Interface edits in an antibody Fv designed against PTS glucose transporter subunit IIB

The target was PTS glucose transporter subunit IIB from Mycoplasmopsis pullorum.

Target sequence: MLLKDKIKMIFLTIITFGLIWIKWTKMKNSNLENSFYVANKLPFKMEQFYAIIPKESILSISNTHIRTNITVADASKVAIEELQKLKNVTGVVVMSNKISLVLNEYAPVLAQELLKQKGENNV

Starting Fv, numbered sequentially along each chain: VH: QVQLQESGPELVKPGASVKISCKASGYTFTNYYMSWVKQSNGKSLEWIGIIDPYFGDTNYNQKFKGKATLTVDQASSTAYMQLNSLTSEDSAVYYCVREFLSSKSPSYWGQGTTLTVSS VL: DIVLTQSPSSIYASLGERVTLTCKASQDIKSNVNWFQQKPGKSPKTLIYRTSNLADGVPSRFSGGGSGQDYSLTISSLEFEDIGIYYCLQYYKEPLTFGGGTRLEIK

In silico complex, binder last:
């Protein structure tokens, strides 16, 4: 189980002793209050993202629990291979002008960030 | 273990329609796109189209627009392809394929459905 | 449509031999190439995704490479189980297109 995001919280404590990570206790179950619904930060900078898909090219945004969908005016102008290189992007599928990024627990986070910045541009 | 189980072989007359099913198991059906592929003469592969099982939206190869219709039933984790106005040129093996475009995960293929269109 | 031309169309090779298959695209496809193996009587199986990445469970004797319009699949030492047809696929632009396949046989 490779969880790079845990390093910034407990890196020295984990190195010295095998502690059970407290967050896993919240994954017990029934609804699976997935702690990942609260992931606060993306595993890449939004600057990197917008260098691949400019803000101005984004027409709409949606997500599932594991995918972020971004509709653009012309997907053939997007460097799909650069999206595939973004950290924690485990798949990229293009359907017409809808670009689908598989980001697992980060998918709602990216969608929320994209919607937030789209609203800020309108105001 | 990911499995895609397609419906059995079909022998149909020209002008008819057929609906091929693809039941998925071993993964969350709505998390991955489903593509359909035609294999003619045991060799030639053609992409028919793709469906998002979560939202239901589709995209088709222009060659197959009007010929093929892709749908899903989320409740049964089953994808469907309907082929209309069949001719002998539609005789082929048809595969459902889970997400074969992933940069980090392999495609999974059904076992194939043989369609024979004969008078 | 982007045309993928695979060559040779057939290969007859001995066990242990190095085998290279090629896939040429009609335009730059920016490394958006997958390779599939179809063994006799079976459905296709992914070997290589995005030009050079081995899919899980694929033996290390398989490798992929190339860029631009020119891509290749190499089997470093042919084994009996490698008999079948090999396809490349481009996913750079719709419609997605396959190469015509290369049939691999043992002498």
């Amino acid at each position: 189980m490779l969880l790079k995001d845990k390093i910034k919280m407990i890196f020295l404590t984990i190195i010295t002793f095998g502690l059970i990570w407290i967050k896993w206790t919240k994954m017990k179950n029934s609804n699976l209050e997935n702690s990942f619904y609260v992931a606060n930060k993306l595993p890449f900078k939004m600057e990197q993202f917008y260098a691949i898909i400019p803000k101005e090219s984004i027409l709409s945004i949606s997500n599932t629990h594991i995918r972020t969908n971004i509709t653009v005016a012309d997907a053939s102008k997007v460097a799909i291979e650069e999206l595939q290189k973004l950290k924690n992007v485990t798949g990229v599928v293009v359907m017409s002008n809808k670009i689908s990024l598989v980001l697992n627990e980060y998918a709602p986070v990216l969608a929320q960030e994209l919607l937030k910045q789209k609203g800020e541009n309108n105001v | 273990q990911v499995q895609l189980q397609e419906s059995g072989p079909e022998l149909v007359k020209p002008g008819a329609s057929v609906k091929i099913s693809c039941k998925a198991s071993g993964y969350t059906f709505t998390n991955y796109y489903m593509s359909w592929v035609k294999q003619s003469n045991g060799k030639s592969l053609e992409w028919i189209g793709i469906i998002d099982p979560y939202f239901g939206d589709t995209n088709y190869n222009q060659k197959f627009k009007g010929k093929a219709t892709l749908t899903v039933d989320q409740a049964s984790s089953t994808a469907y392809m309907q082929l209309n106005s069949l001719t002998s040129e539609d005789s082929a093996v048809y595969y459902c394929v889970r997400e074969f475009l992933s940069s980090k995960s392999p495609s999974y293929w059904g076992q194939g459905t043989t369609l024979t269109v004969s008078s | 449509d982007i045309v993928l031309t695979q060559s040779p169309s057939s290969i007859y090779a001995s066990l242990g031999e190095r085998v290279t298959l090629t896939c040429k695209a009609s335009q730059d496809i920016k490394s958006n190439v997958n390779w599939f193996q179809q063994k006799p009587g079976k459905s296709p199986k992914t070997l290589i995704y995005r030009t050079s990445n081995l899919a899980d469970g694929v033996p290390s004797r398989f490798s992929g490479g190339g860029s631009g319009q020119d891509y290749s699949l190499t089997i470093s030492s042919l084994e009996f189980e490698d008999i079948g047809i090999y396809y490349c696929l481009q996913y750079y632009k719709e419609p997605l297109t396959f190469g015509g396949g290369t049939r691999l046989e043992i002498k």

All structures and binding outcomes here were predicted by computation, and none was measured in an assay.

The first design carried heavy Y33I + heavy K104N + light E94F. Heavy Tyr33 had lain against target Arg67, Val93, Met95 and Ser100, hydrogen bonding to Arg67 and Ser100. Heavy Lys104 had touched target Thr90, and light Glu94 had grazed target Val94 through Ser96. The main finding was that these edits weakened the predicted interaction. No reliable pose emerged, but losing the well-embedded aromatic ring was a plausible cause.

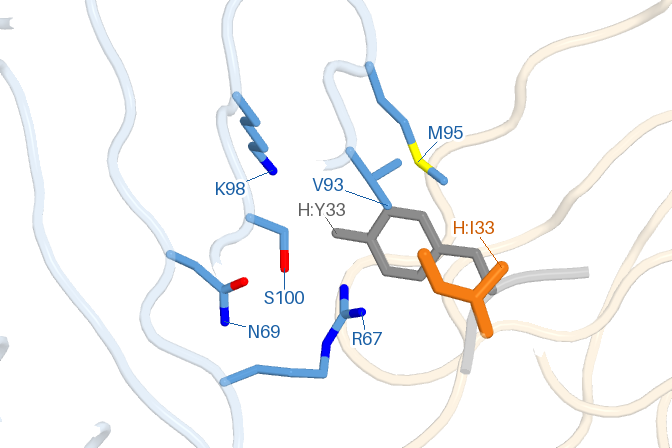
Heavy Y33I near target Arg67, Val93, Met95 and Ser100, with the old side chain gray, the new one orange and target residues blue. These views use one predicted model apiece and draw its polar contacts as dashes; some don't hold up in repeat predictions, and the text doesn't count them.

Heavy D57G + light K30Y was also made from the starting Fv. Heavy Asp57 had contacted target Met95 and formed a salt bridge with target Lys98, while light Lys30 had rested on target Glu81. The likely effect was weaker predicted binding. The complex could not be modelled with confidence, although glycine could not have kept the salt bridge, which may have mattered.

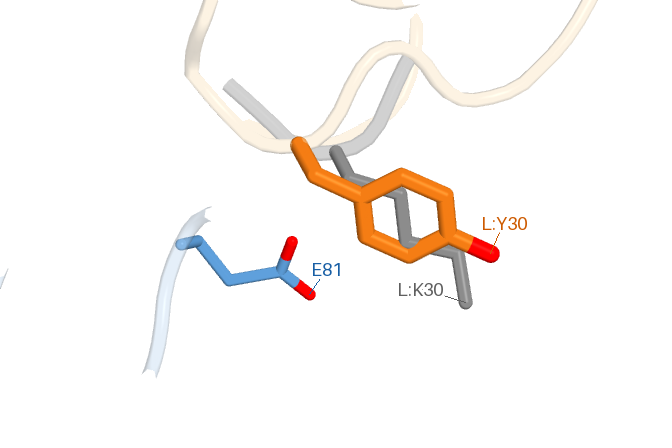
Light K30Y beside target Glu81, drawn on the baseline pose.

Heavy F100M + heavy L101Q + heavy K104N altered CDR-H3. Heavy Phe100 had made no lasting contact, whereas heavy Leu101 had met target Val93 and heavy Lys104 target Thr90. In predicted binding, this variant was greatly improved, and it became the baseline. Heavy Gln101 and Asn104 kept the same partners, heavy Met100 remained unengaged, and heavy Tyr33 lost its hydrogen bond to target Arg67. These contacts did not explain the gain, and no single edit could be credited.

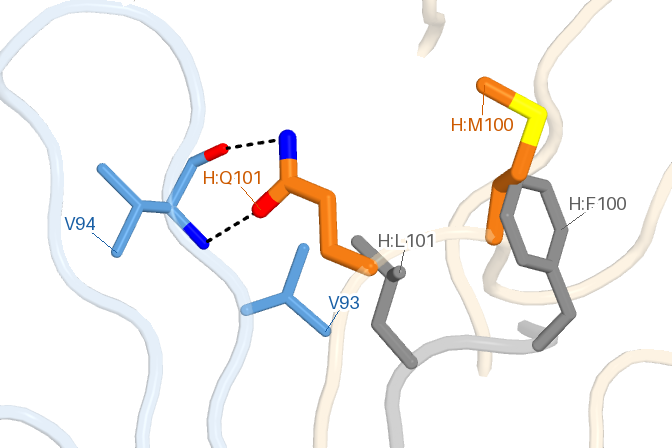
Heavy L101Q + heavy F100M with target Val93 and Val94.

In heavy Y32K + light Y92H, the CDR-H1 tyrosine had only brushed target Arg67, and the CDR-L3 tyrosine had lacked a stable partner. Introducing the pair left predicted affinity about unchanged, and the baseline was kept. Neither new residue engaged the target steadily, which may explain the indifference. Hydrogen bonds appeared from heavy Tyr33 to target Arg67 and from heavy Ser103 to target Gln84 and the Val92 backbone, without evident benefit.

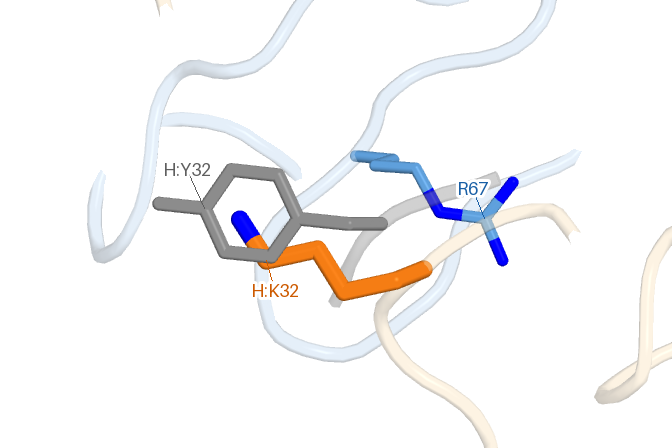
Heavy Y32K beside target Arg67.

Heavy D57M + heavy T58L + heavy Q101I made polar positions hydrophobic. Heavy Asp57 had paired with target Lys98 and touched target Met95, which heavy Thr58 had skimmed, and heavy Gln101 had contacted target Val93. The model suggested that affinity ended far lower than before. It gave no dependable pose. Since the Asp57 carboxylate had also been removed in the glycine design, loss of its charge pairing was a reasonable suspect.

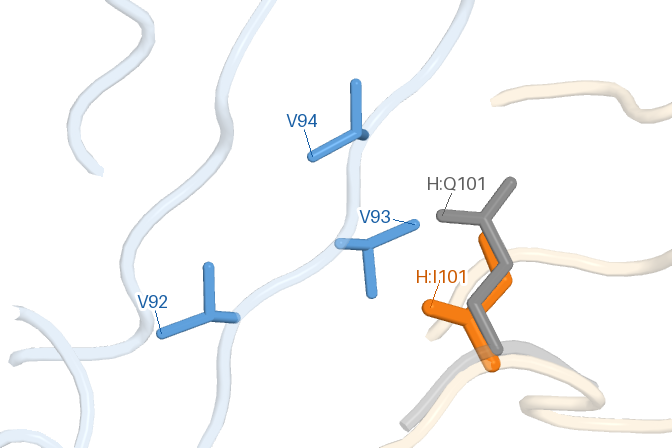
Heavy Q101I with target Val92, Val93 and Val94, drawn on the baseline pose.

The next design was heavy I50W + heavy T58Y + light R50Q. Heavy Ile50 had sat against target Met95, with heavy Thr58 at that residue's fringe, and light Arg50 had hydrogen bonded to target Gln84. The key result was a greatly weakened interaction in the model. Placement of the Fv was uncertain, but the large aromatic side chains may have crowded CDR-H2 around target Met95.

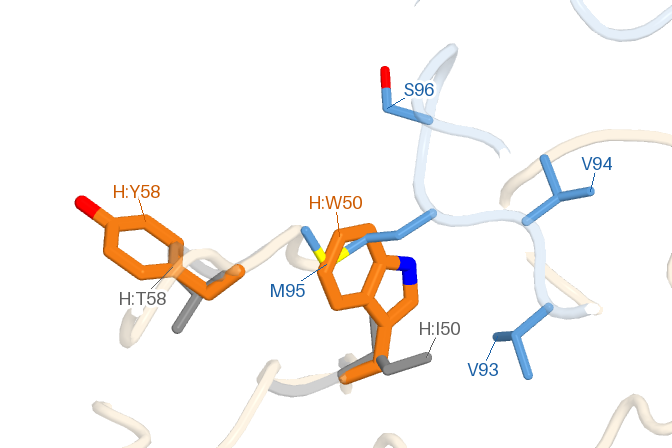
Heavy I50W + heavy T58Y near target Val93 through Ser96, drawn on the baseline pose.

Heavy Y54T + heavy Q101V + light R50H replaced residues that had contacted target Thr64, Val93 and Gln84, respectively. The expected effect was much weaker binding. Heavy Thr54 and Val101 retained their partners, but light His50 no longer held target Gln84. The shorter histidine probably could not reach it, and the smaller heavy-chain residues may have covered less surface.

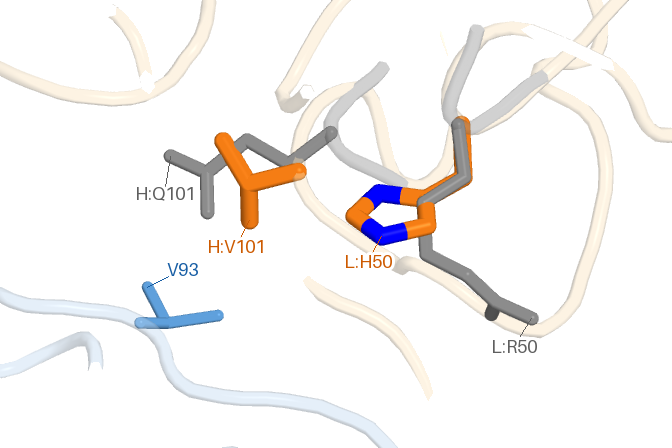
Heavy Q101V + light R50H with target Val93, the baseline binder laid onto the variant's pose.

Heavy D52L + heavy S102D + heavy N104R redistributed charge. Heavy Asp52 had formed a salt bridge with target Lys98, heavy Ser102 had made no persistent contact, and heavy Asn104 had touched target Thr90. In computed binding, the variant was severely impaired. No trustworthy pose was found. Removing an acid beside target Lys98 may have contributed, as may the new charges in CDR-H3.

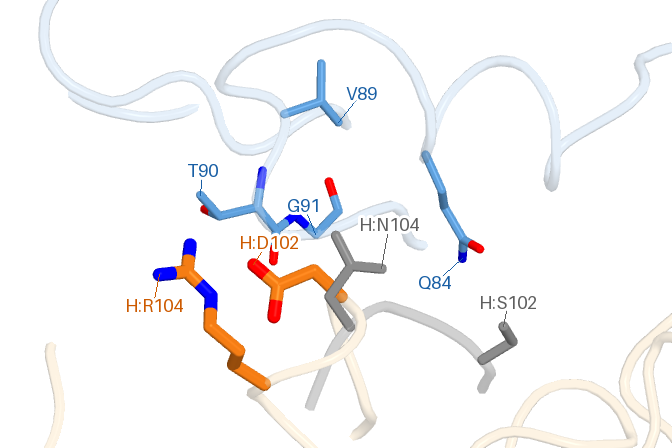
Heavy N104R + heavy S102D near target Gln84 and Thr90, drawn on the baseline pose.

Heavy Y33S + heavy D52Y + heavy T58S followed. Heavy Tyr33 had covered target Arg67, Val93, Met95 and Ser100, heavy Asp52 had paired with target Lys98, and heavy Thr58 had scarcely reached target Met95. Introducing these edits sharply decreased predicted affinity. The binding geometry was unresolved, but the design had given up both the ring at heavy 33 and a salt bridge, and either loss could have been costly.

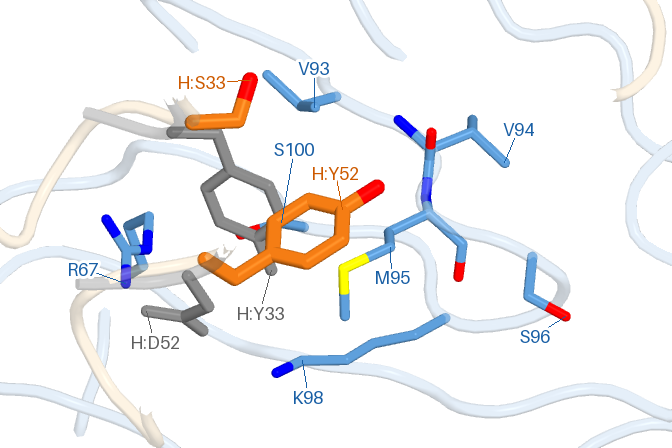
Heavy Y33S + heavy D52Y near target Arg67, Met95 and Lys98, drawn on the baseline pose.

Heavy Y33F + heavy T58D + light K30F revisited the same tyrosine and the threonine at the edge of target Met95. Light Lys30 had no steady partner in this baseline. The model suggested that affinity was higher than before, and all three edits were carried forward. Heavy Phe33 kept the packing against target Arg67, Val93, Met95 and Ser100, implying that the hydroxyl was dispensable. Heavy Asp58 stayed peripheral, and light Phe30 lay against target Glu81. That added packing may have helped, although no edit was tested alone.

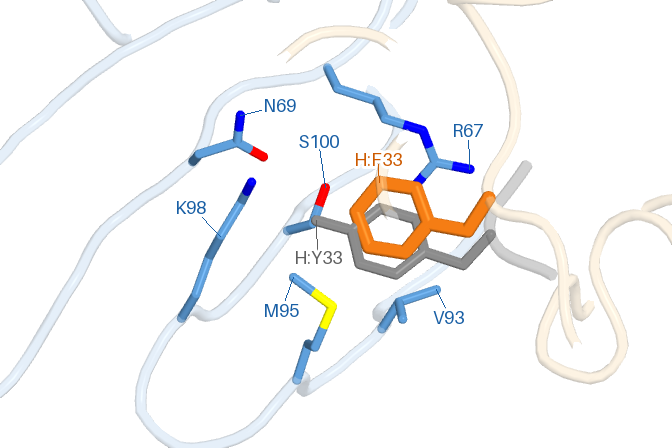
Heavy Y33F among target Arg67, Val93, Met95 and Ser100.

Heavy N31R + light N32S + light Y92M was built on this new baseline. Heavy Asn31 had touched target Ile66 and bonded through its backbone to target Arg67. Light Asn32 and Tyr92 had hydrogen bonded to target Gln84 and Glu81, respectively. What stood out was a far weaker predicted interaction. Heavy Arg31 kept only the backbone bond, light Ser32 hardly reached target Gln84, and light Met92 was disengaged. The lost Ile66 packing and the lost bonds to the target helix probably shared responsibility.

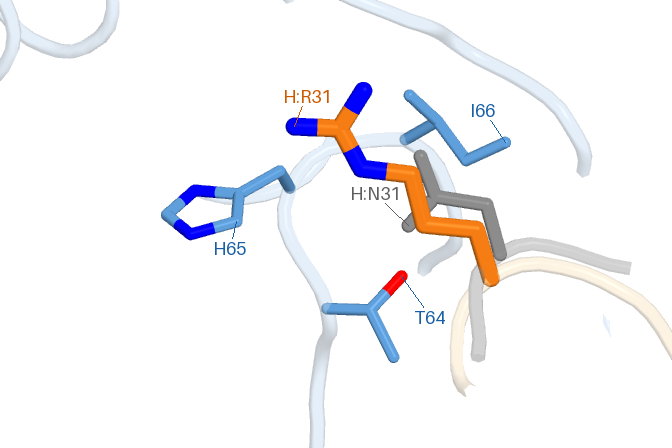
Heavy N31R with target Thr64, His65 and Ile66.

In heavy N31S + heavy E99Q + light F30L, the asparagine had contacted target Ile66 and Arg67, the glutamate had formed a salt bridge with target Arg67, and the phenylalanine had met target Glu81. The predicted effect was that binding became much weaker. Heavy Ser31 kept only the Ile66 contact, heavy Gln99 lay against target Val93 with no salt bridge, and light Leu30 still touched Glu81. Light Asn32 lost its bond to target Gln84. The polar losses may have outweighed new links from heavy Thr30 and Asp52 to target Arg67 and from heavy Gln101 to the target Val94 backbone.

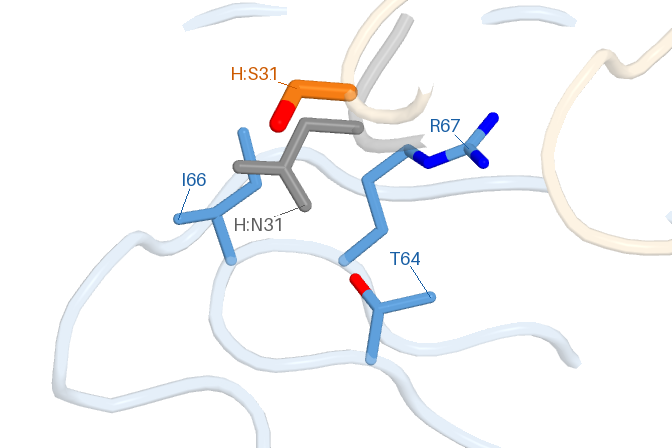
Heavy N31S with target Thr64, Ile66 and Arg67.

Heavy D57N + light R50D + light Y92W came next. Heavy Asp57 had engaged target Met95 and Lys98, light Arg50 by now only grazed target Gln84, and light Tyr92 had hydrogen bonded to target Glu81. As for modelled binding, the variant was strongly impaired. No clear pose was obtained. Neutralizing a partner of target Lys98 and removing the tyrosine hydroxyl were both plausible causes.

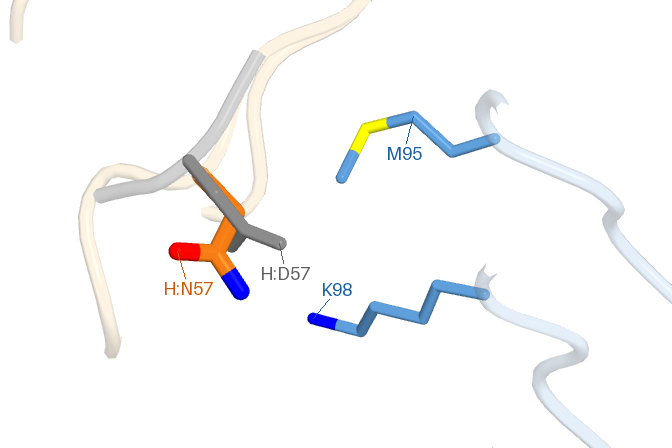
Heavy D57N with target Met95 and Lys98, drawn on the baseline pose.

Heavy I50K + heavy S103N changed a CDR-H2 isoleucine that had rested on target Met95 and a CDR-H3 serine that had hydrogen bonded to the target Thr90 backbone. Introducing the pair increased predicted affinity, and this design became the baseline. Heavy Lys50 kept the Met95 contact and added a hydrogen bond to the target Val94 backbone, while heavy Asn103 bonded backbone to backbone with Thr90. Target Arg67 exchanged its links to heavy Asn31 and Glu99 for links to heavy Thr30 and Asp52. Heavy Asn59 gained contact with target Met95, and heavy Asn104 left target Thr90. Lysine may have suited this strand because its aliphatic stem could pack while its amine reached a carbonyl, though the two edits were not separated.

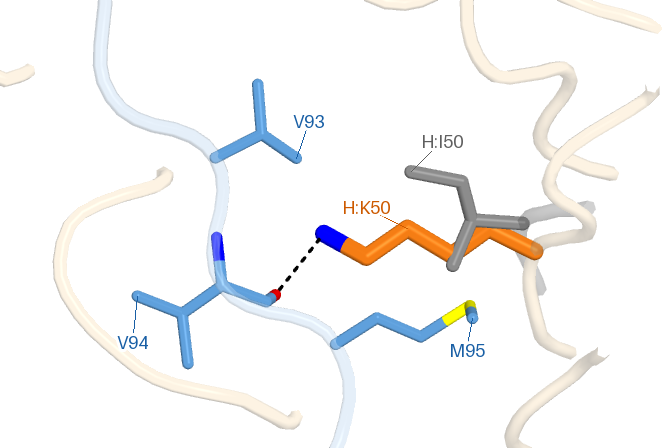
Heavy I50K with target Val93, Val94 and Met95.

In heavy F55W + light F30L + light N32S, heavy Phe55 had covered target Ser62 and Thr64, light Phe30 had touched target Glu81, and light Asn32 had hydrogen bonded to target Gln84. The model suggested that affinity fell far below the baseline. It offered no settled pose. Tryptophan may have been too bulky, but both light-chain edits had also appeared in earlier unfavorable designs.

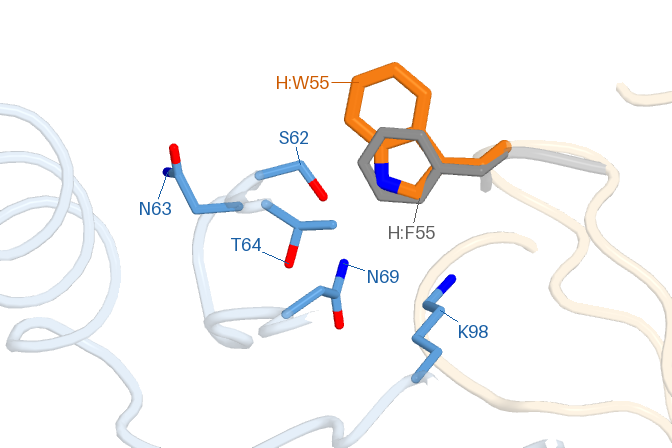
Heavy F55W near target Ser62, Asn63 and Thr64, drawn on the baseline pose.

Heavy F33L + heavy I51Y + heavy D57N altered residues around target Met95. Heavy Phe33 had contacted it along with target Arg67, Val93 and Ser100, heavy Ile51 had only brushed it, and heavy Asp57 had touched it while pairing with target Lys98. The point to note was a greatly weakened predicted interaction. New contacts could not be assigned, but the result fitted earlier signs that the ring at heavy 33 and the acid at heavy 57 mattered.

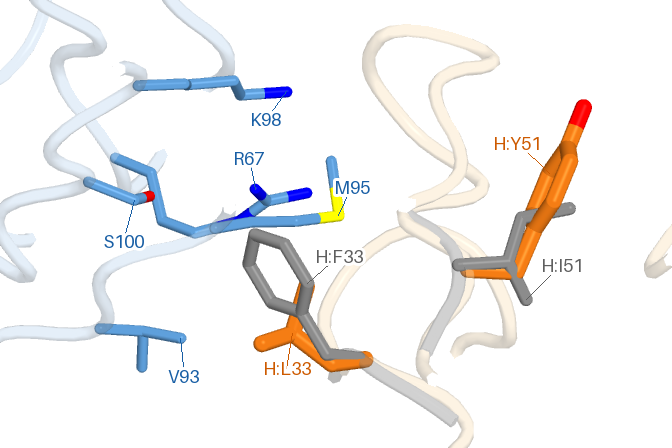
Heavy F33L + heavy I51Y near target Arg67, Val93 and Met95, drawn on the baseline pose.

The best design overall combined heavy Y33F + I50K + T58D + F100M + L101Q + S103N + K104N with light K30F. It was predicted to bind far better than the starting Fv, through a confidently modelled interface.

Final sequence: VH: QVQLQESGPELVKPGASVKISCKASGYTFTNYFMSWVKQSNGKSLEWIGKIDPYFGDDNYNQKFKGKATLTVDQASSTAYMQLNSLTSEDSAVYYCVREMQSNNSPSYWGQGTTLTVSS VL: DIVLTQSPSSIYASLGERVTLTCKASQDIFSNVNWFQQKPGKSPKTLIYRTSNLADGVPSRFSGGGSGQDYSLTISSLEFEDIGIYYCLQYYKEPLTFGGGTRLEIK

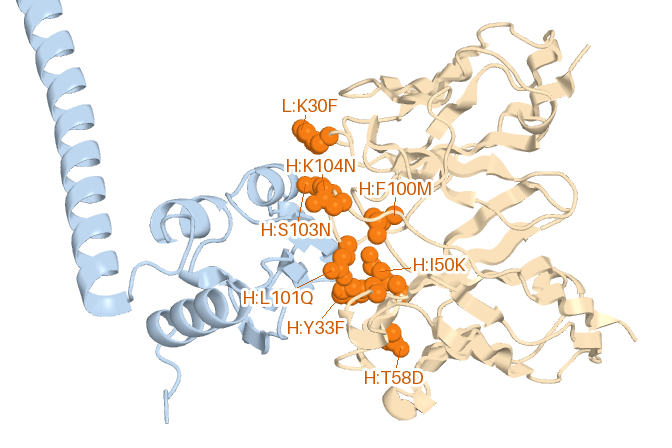
The whole final complex, with the target pale blue, the binder pale orange and side chains that differ from the start as orange spheres.

The predictions favored a binder that covered target Val93 and Met95 and offered acids to target Arg67 and Lys98. This meant an aromatic ring at heavy 33, aspartates at heavy 52 and 57, and a slender residue at heavy 50 able to pack and donate a hydrogen bond, such as lysine. In the preferred design, heavy Asn31, Tyr54 and Phe55 covered target Ser62, Thr64 and Ile66, while heavy Gln101 met target Val93 and the CDR-H3 backbone bonded to target Thr90. At the target helix, the predictions favored light Phe30 for packing against Glu81, with light Tyr92 and Asn32 as hydrogen bond partners for Glu81 and Gln84.

They disfavored designs with a nonaromatic residue at heavy 33, a neutral one at heavy 52, 57 or 99, added bulk in CDR-H2 near target Met95, or a shortened side chain at light 32. Because every design combined edits, these preferences for individual positions remained inferences.